Engineer: The target is a PepSY domain-containing protein from Algoriphagus, possibly just one domain of it: MKTSIKLFTLILFTFLMACSSTDAEDPLDVFREIAYNSLTATEKSSLIGDWKEAEVGSWVDGYYLVSFATKDDSTLGPIRVVVDPVRGVVIEKLPRF

The starting binder is a nanobody, numbered sequentially along its chain: EVQLAESGGGLVEPGGSLRLSCAASGRTDSIIAMGWGRQAPGKQRELVATILGGGVTYYVDSVKGRFTISRDNAKNTVYLQMNSLKPEDTAVYYCNAVLSLSGLGLSVSWGQGTQVTVSS

This is the structural model for those sequences.
Amino acid sequence: MKTSIKLFTLILFTFLMACSSTDAEDPLDVFREIAYNSLTATEKSSLIGDWKEAEVGSWVDGYYLVSFATKDDSTLGPIRVVVDPVRGVVIEKLPRF
Amino acid sequence: EVQLAESGGGLVEPGGSLRLSCAASGRTDSIIAMGWGRQAPGKQRELVATILGGGVTYYVDSVKGRFTISRDNAKNTVYLQMNSLKPEDTAVYYCNAVLSLSGLGLSVSWGQGTQVTVSS
Repeated sequence: MKTSIKLFTLILFTFLMACSSTDAEDPLDVFREIAYNSLTATEKSSLIGDWKEAEVGSWVDGYYLVSFATKDDSTLGPIRVVVDPVRGVVIEKLPRF
Repeated sequence: EVQLAESGGGLVEPGGSLRLSCAASGRTDSIIAMGWGRQAPGKQRELVATILGGGVTYYVDSVKGRFTISRDNAKNTVYLQMNSLKPEDTAVYYCNAVLSLSGLGLSVSWGQGTQVTVSS
């Protein structure tokens, strides 16, 4: 079991090195910014956190859904924007809850 | 499943020019955007330029008017033309690709980087 202990130590060292990575800008931010720039001033003021924190997920037809957390999520849900990643345009903003 | 190979870095005097290239291979049909980031010593990696599959381009403010991203679809290659280089452009430049994977969402691949040094 000596080899297993040394391997476990190497795995922990590698994990610690990975955890020391600095925050780098995310290439998905281009889609977050496209969605963010479609928001009204009132919508922008309602966001919790920075627009770079928006979730990006799959949508239909090869589109992507960008979701912004807001102060009103408990009643209205997040602001959700559908983006065409190829053309770089907003397809629609989904209705709030 | 996508491999990215950067080239064209080097040492250049302020005011000079370089052209970076990034060739993509593998599952290139999944690529929806390509771009460049850079990391100077002691700093976070920042995005520099992005080109979408439809040809629309984006730049960080500090390089607008000086850098141009372009793509050769036939070669799956993206280029970064860097003009009027300044010492603050010194960094390792990394190519990136955004992939759309059916059923898995979006993922990002990065190249290994190419050094650009601007010094007098």

Where do they meet?

Analyst: The site includes the target's T22 to D26 loop, a helix bearing P27, L28, V30, F31 and I34, strand residues V56 to S58 and Y64, and the P85 to G88 stretch. All three binder CDRs and some framework residues take part. Every structure and binding effect here is computed, not measured. Each mutant is compared with the template, the best design so far.

Engineer: Binder G54, in CDR2, makes a backbone-to-backbone hydrogen bond with target V86. Does G54F outperform the template in predicted binding?

Analyst: No, it underperforms badly, and no reliable complex emerges. The turn may depend on glycine's small size or backbone freedom.

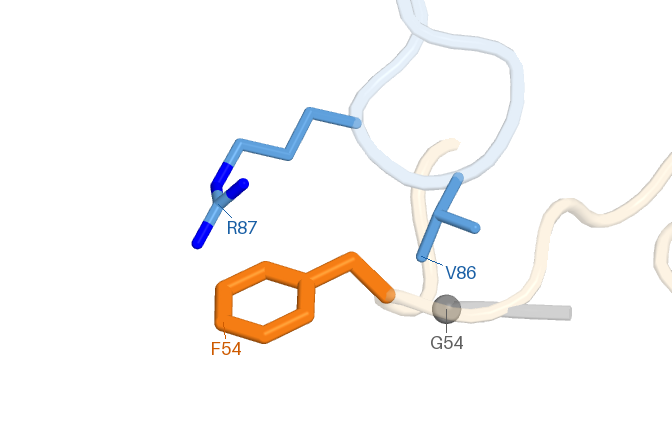
G54F near target V86 and R87, with the old side chain gray, the new one orange and target residues blue. Each close-up shows one of several predicted models, with close polar atoms joined by dashes; the text goes by what most predictions agree on, which may be fewer bonds.

Engineer: Binder V98, in CDR3, rests on target P27. Rate V98I as positive, negative or null for predicted affinity.

Analyst: Positive, most likely. Isoleucine keeps P27 and also reaches target L28 and F31. Its extra carbon probably fills space against the hydrophobic helix face while preserving valine's branching. V98I enters the template.

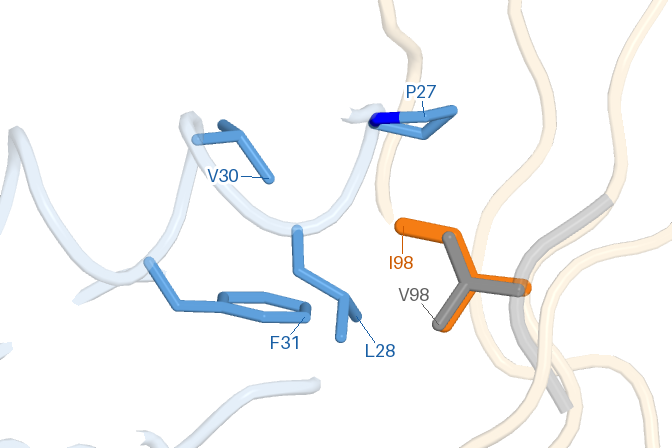
V98I with target P27, L28, V30 and F31.

Engineer: Binder T50, in CDR2, lies against target V30. Does modelled binding rise after T50Y?

Analyst: No, it falls steeply, and the binder has no dependable placement. A position already touching the helix may lack room for a ring.

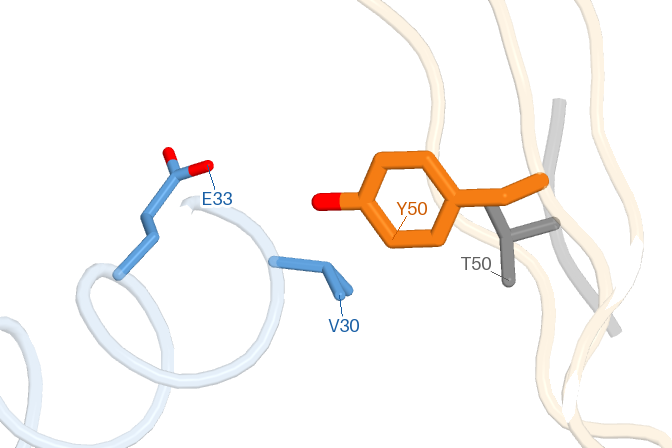
T50Y beside target V30 and E33.

Engineer: Binder L52, also in CDR2, contacts target F31. Suppose L52F were present. Would we expect a poorer binder?

Analyst: Yes, a much poorer one, with no trustworthy docked structure. Phenylalanine is still hydrophobic, so its larger, flatter shape is the likelier problem.

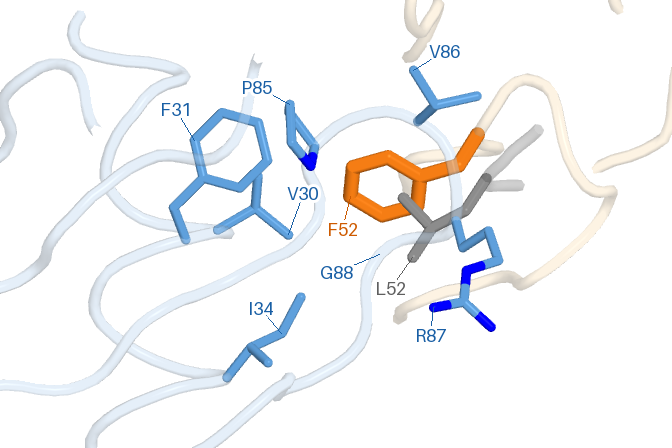
L52F among target V30, F31, I34 and P85 to G88.

Engineer: Binder I98 now touches target P27, L28 and F31. Summarise the predicted consequence of I98F.

Analyst: Greatly reduced binding, and the arrangement of the complex becomes uncertain. The space that welcomes one extra carbon apparently cannot take an aromatic ring. I98 stays.

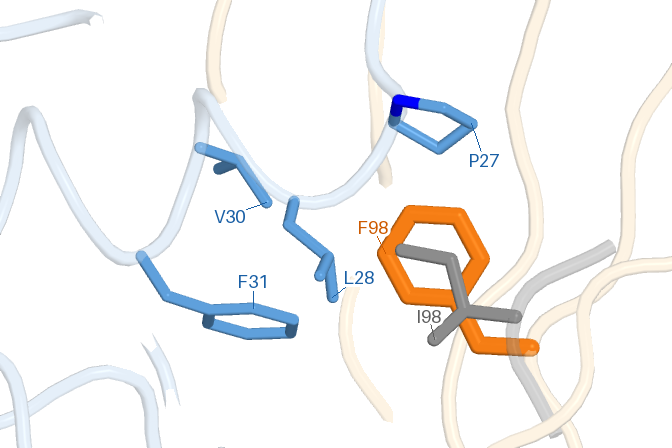
I98F with target P27, L28, V30 and F31.

Engineer: Back to binder G54 and its backbone bond to target V86. Is G54Y a favourable change?

Analyst: No, it is predicted to be unfavourable. Tyrosine keeps that bond, leans on target V86 and R87, and hydrogen-bonds to R87. These additions don't explain the decline; giving up glycine may cost more than they return.

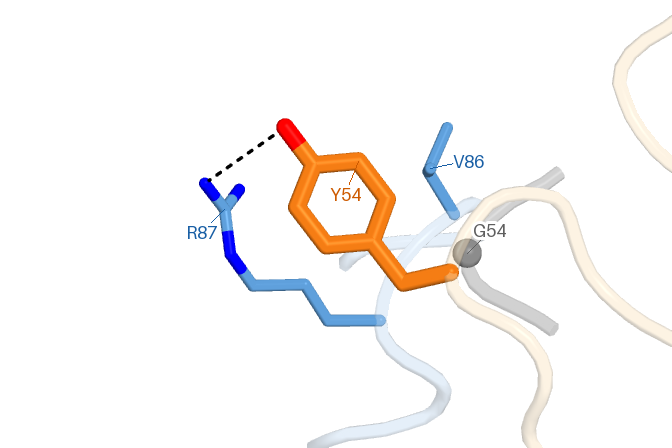
G54Y next to target V86 and R87.

Engineer: Binder S100, in CDR3, hydrogen-bonds to target Y64. Does S100E outperform the template?

Analyst: No, they perform alike in the prediction. Glutamate keeps the bond and also lies against Y64. Binder I32 trades target P85 for Y64 and binder L52 gains V30, while binder L106 and V108 lose F31 and L28, respectively. The gains and losses may cancel, and S100 stays.

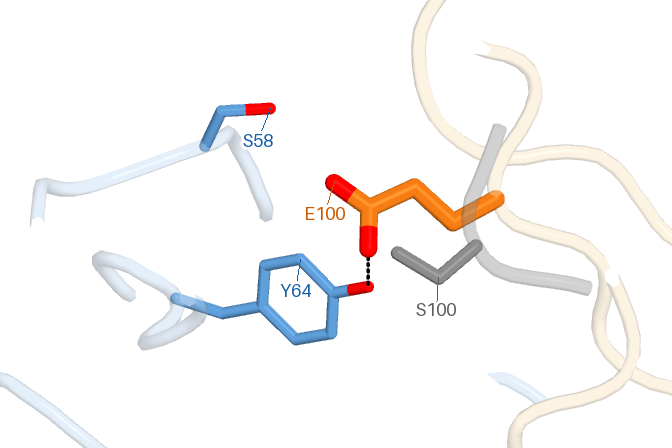
S100E with target S58 and Y64.

Engineer: Take binder L52 again, against target F31. How would you rate L52R for predicted affinity?

Analyst: Strongly negative, most likely, and no convincing binding mode is found. A long, charged side chain probably suits this hydrophobic spot poorly.

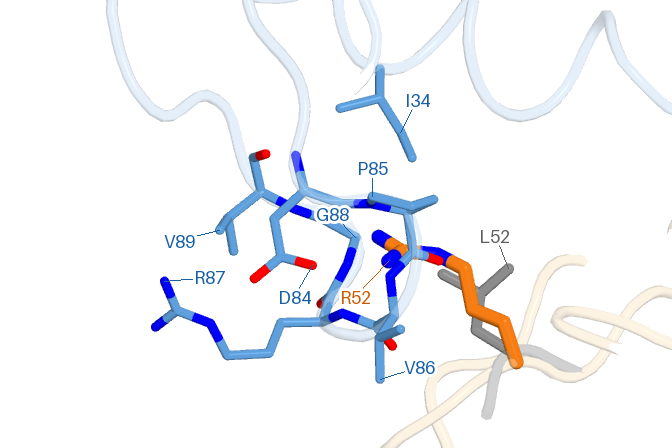
L52R laid onto the earlier design's pose, near target I34 and D84 to V89.

Engineer: Does computed binding rise after G54W, at the binder glycine whose backbone pairs with target V86?

Analyst: No, it falls sharply. Tryptophan retains the pairing and contacts target V86 and R87, but binder framework residue L47 loses its backbone hydrogen bond to target E25. Accommodating the ring may disturb distant parts of the interface.

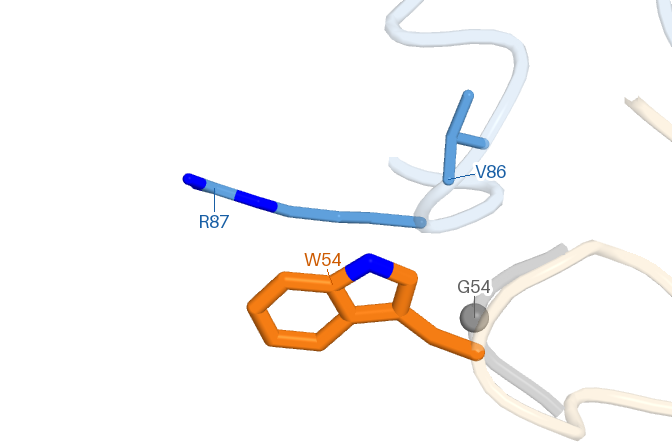
G54W by target V86 and R87, with the old binder laid onto the new pose.

Engineer: Suppose G54P replaced that same glycine, with its bond to target V86. Would the binder be poorer?

Analyst: Yes, far poorer by prediction, with no settled position on the target. Proline restricts the backbone and has no amide hydrogen to donate, which fits the idea that this turn needs glycine's freedom.

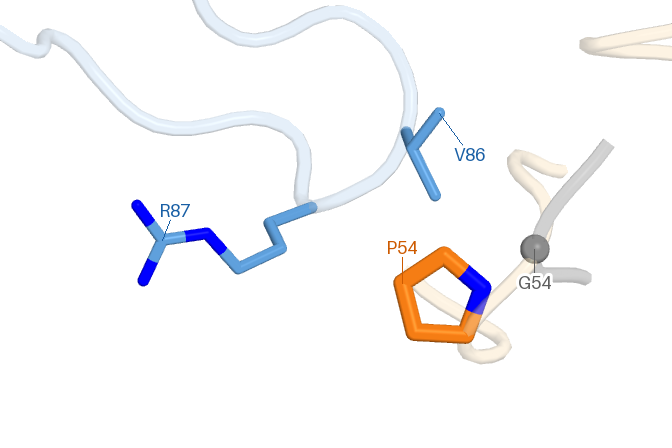
G54P near target V86 and R87.

Engineer: Binder I32, in CDR1, sits against target F31 and P85. Summarise the expected effect of I32V.

Analyst: Enhanced binding. Valine touches target V86 instead, and binder L106 swaps target F31 for G57. The contacts offer no clear explanation, though a shorter side chain may let the loops settle more comfortably. I32V joins V98I in the template.

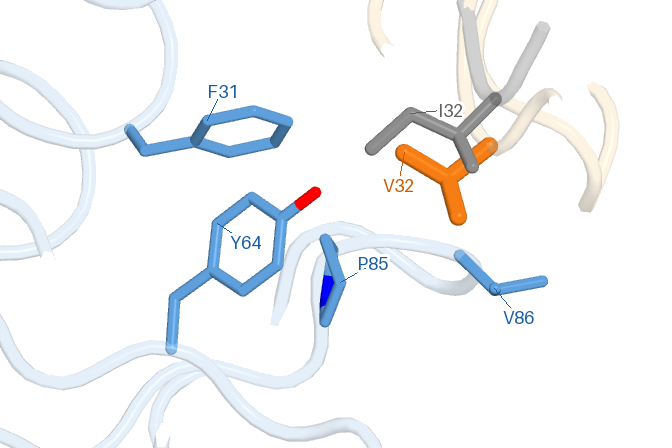
I32V with target F31, Y64, P85 and V86.

Engineer: Binder S100 has its hydrogen bond to target Y64. Is S100N favourable?

Analyst: It is predicted to be neutral. Asparagine keeps the bond, rests on Y64 and adds a hydrogen bond to the backbone of target G62, while binder Q44 contacts target D23. New polar bonds may only repay the cost of displacing water. The template keeps serine.

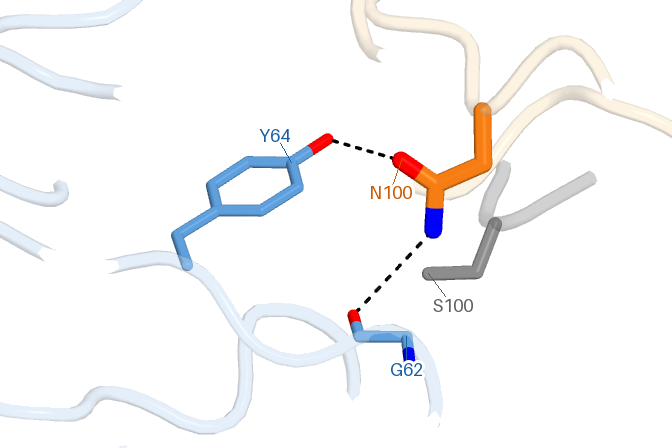
S100N with target G62 and Y64.

Engineer: With V32 in place, binder L52 still contacts target F31. Does L52F outperform this template?

Analyst: No, it is predicted to underperform, though this time there is a defined complex. The ring touches target V30, F31, I34, P85, R87 and G88. Binder V32 gains target P85, Q44 gains D23, and G53 forms a backbone bond with V86, while L106 loses G57. The smaller V32 may leave more room for the ring, but broader contact evidently need not mean a better fit.

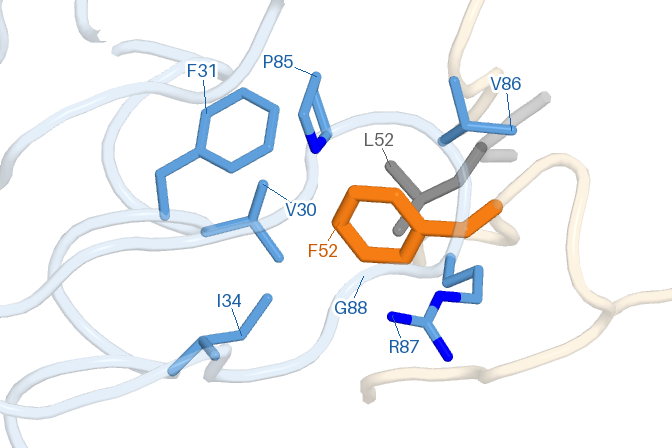
L52F among target V30, F31, I34 and P85 to G88.

Engineer: Rate L52Y, again replacing the binder leucine on target F31.

Analyst: Very negative for predicted affinity, with no credible complex. Tyrosine probably shares phenylalanine's shape problem and adds a hydroxyl that is costly to bury.

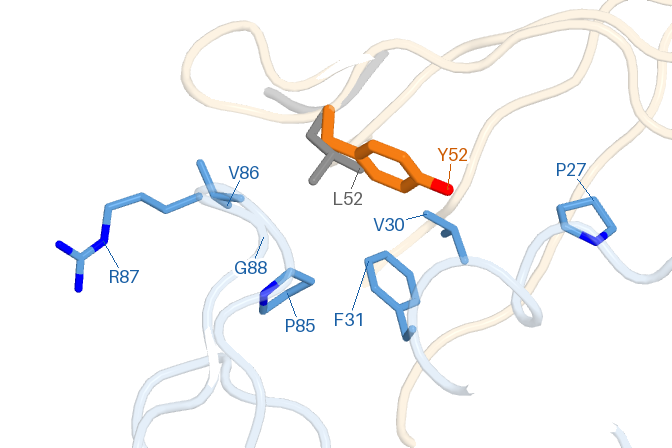
L52Y laid onto the earlier design's pose, near target V30, F31 and P85 to G88.

Engineer: Binder G53, in CDR2, only grazes target V86, and binder L99, in CDR3, hardly reaches target Y64. Does modelled binding rise after G53L+L99R?

Analyst: Yes, it rises. L53 rests against V86, while R99 remains at the fringe of Y64. Binder V32 gains target P85, and binder G105 makes a backbone hydrogen bond to target S58. Covering the nonpolar V86 is a plausible benefit, but the mutations arrive together, so neither can take the credit alone. Both enter the template.

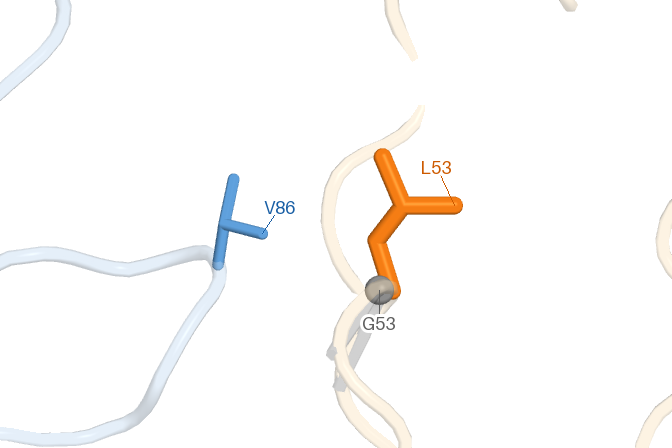
G53L, one mutation of the pair, beside target V86.

Engineer: Binder L52 now touches both F31 and V86 on the target. Would L52N make a poorer binder?

Analyst: Yes, a far poorer one is expected, and its placement is unreliable. Asparagine is near leucine in size but polar, which suggests that hydrophobic character matters here as well as shape.

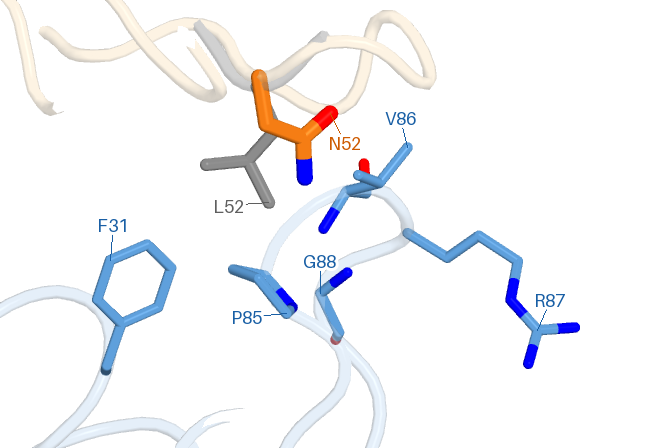
L52N laid onto the earlier design's pose, near target F31 and P85 to G88.

Engineer: Binder L52 lies on target F31 and V86, and binder R99 just brushes target Y64. Summarise the predicted consequence of L52S+R99N.

Analyst: Severely reduced binding, without a well-defined complex. Serine would strip away leucine's hydrophobic surface, in keeping with the other losses at 52, but a contribution from R99N cannot be excluded.

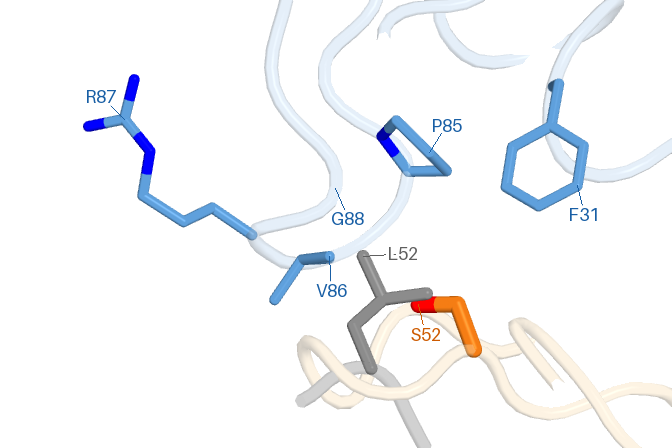
L52S, one mutation of the pair, near target F31 and P85 to G88.

Engineer: Binder Y58, in CDR2, covers target V30 and I34. Is Y58D favourable?

Analyst: No, it is predicted to be highly unfavourable. Aspartate gives up that packing and sits close to the negatively charged target E33. Binder L52 also loses target V86, and binder L106 loses target V56. Lost hydrophobic cover and charge repulsion probably both contribute, and Y58 stays.

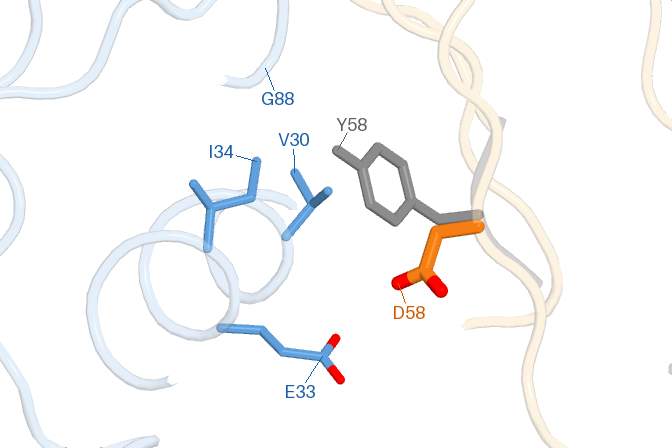
Y58D with target V30, E33, I34 and G88.

Engineer: Which design comes out best overall?

Analyst: The one carrying I32V+G53L+V98I+L99R. Its interface is modelled with confidence, and its predicted binding is far better than the starting design's: EVQLAESGGGLVEPGGSLRLSCAASGRTDSIVAMGWGRQAPGKQRELVATILLGGVTYYVDSVKGRFTISRDNAKNTVYLQMNSLKPEDTAVYYCNAIRSLSGLGLSVSWGQGTQVTVSS

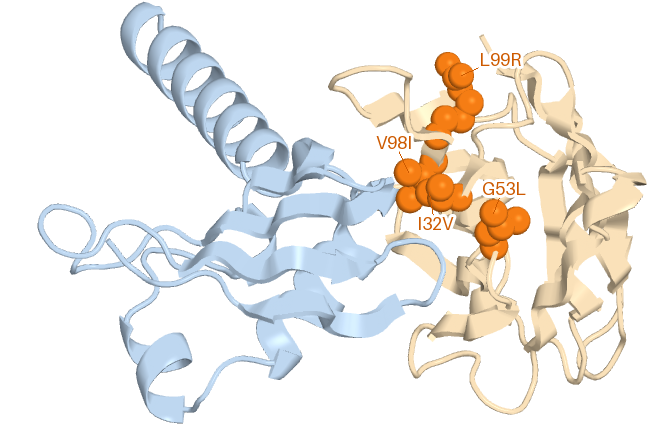
The whole final complex, with the target pale blue, the binder pale orange and side chains that differ from the start as orange spheres.

Engineer: What does this target want from a binder?

Analyst: The predictions favor closely fitted hydrophobic side chains over the target's helix. That means isoleucine at binder 98 for P27, L28 and F31, leucine at 52 between F31 and V86, the compact T50 on V30, and Y58 across V30 and I34. At the target's P85 and V86, they favor valine at binder 32 and glycine at 54 with its backbone bond. L53 is supported only in combination with R99.

Binder N96, L106, V108 and W110 add packing around target P27 and L28, and binder R45 and L47 hold target E25 through backbone hydrogen bonds, though no mutant tests these positions. At binder 100, serine, glutamate and asparagine all bond to target Y64 and are predicted to serve about equally.

The predictions argue against aromatic rings at binder 50, 52, 54 and 98, proline at 54, polar or charged residues at 52, and an acid at 58 beside target E33. They favor modest adjustments in fit over bulk that merely adds contacts.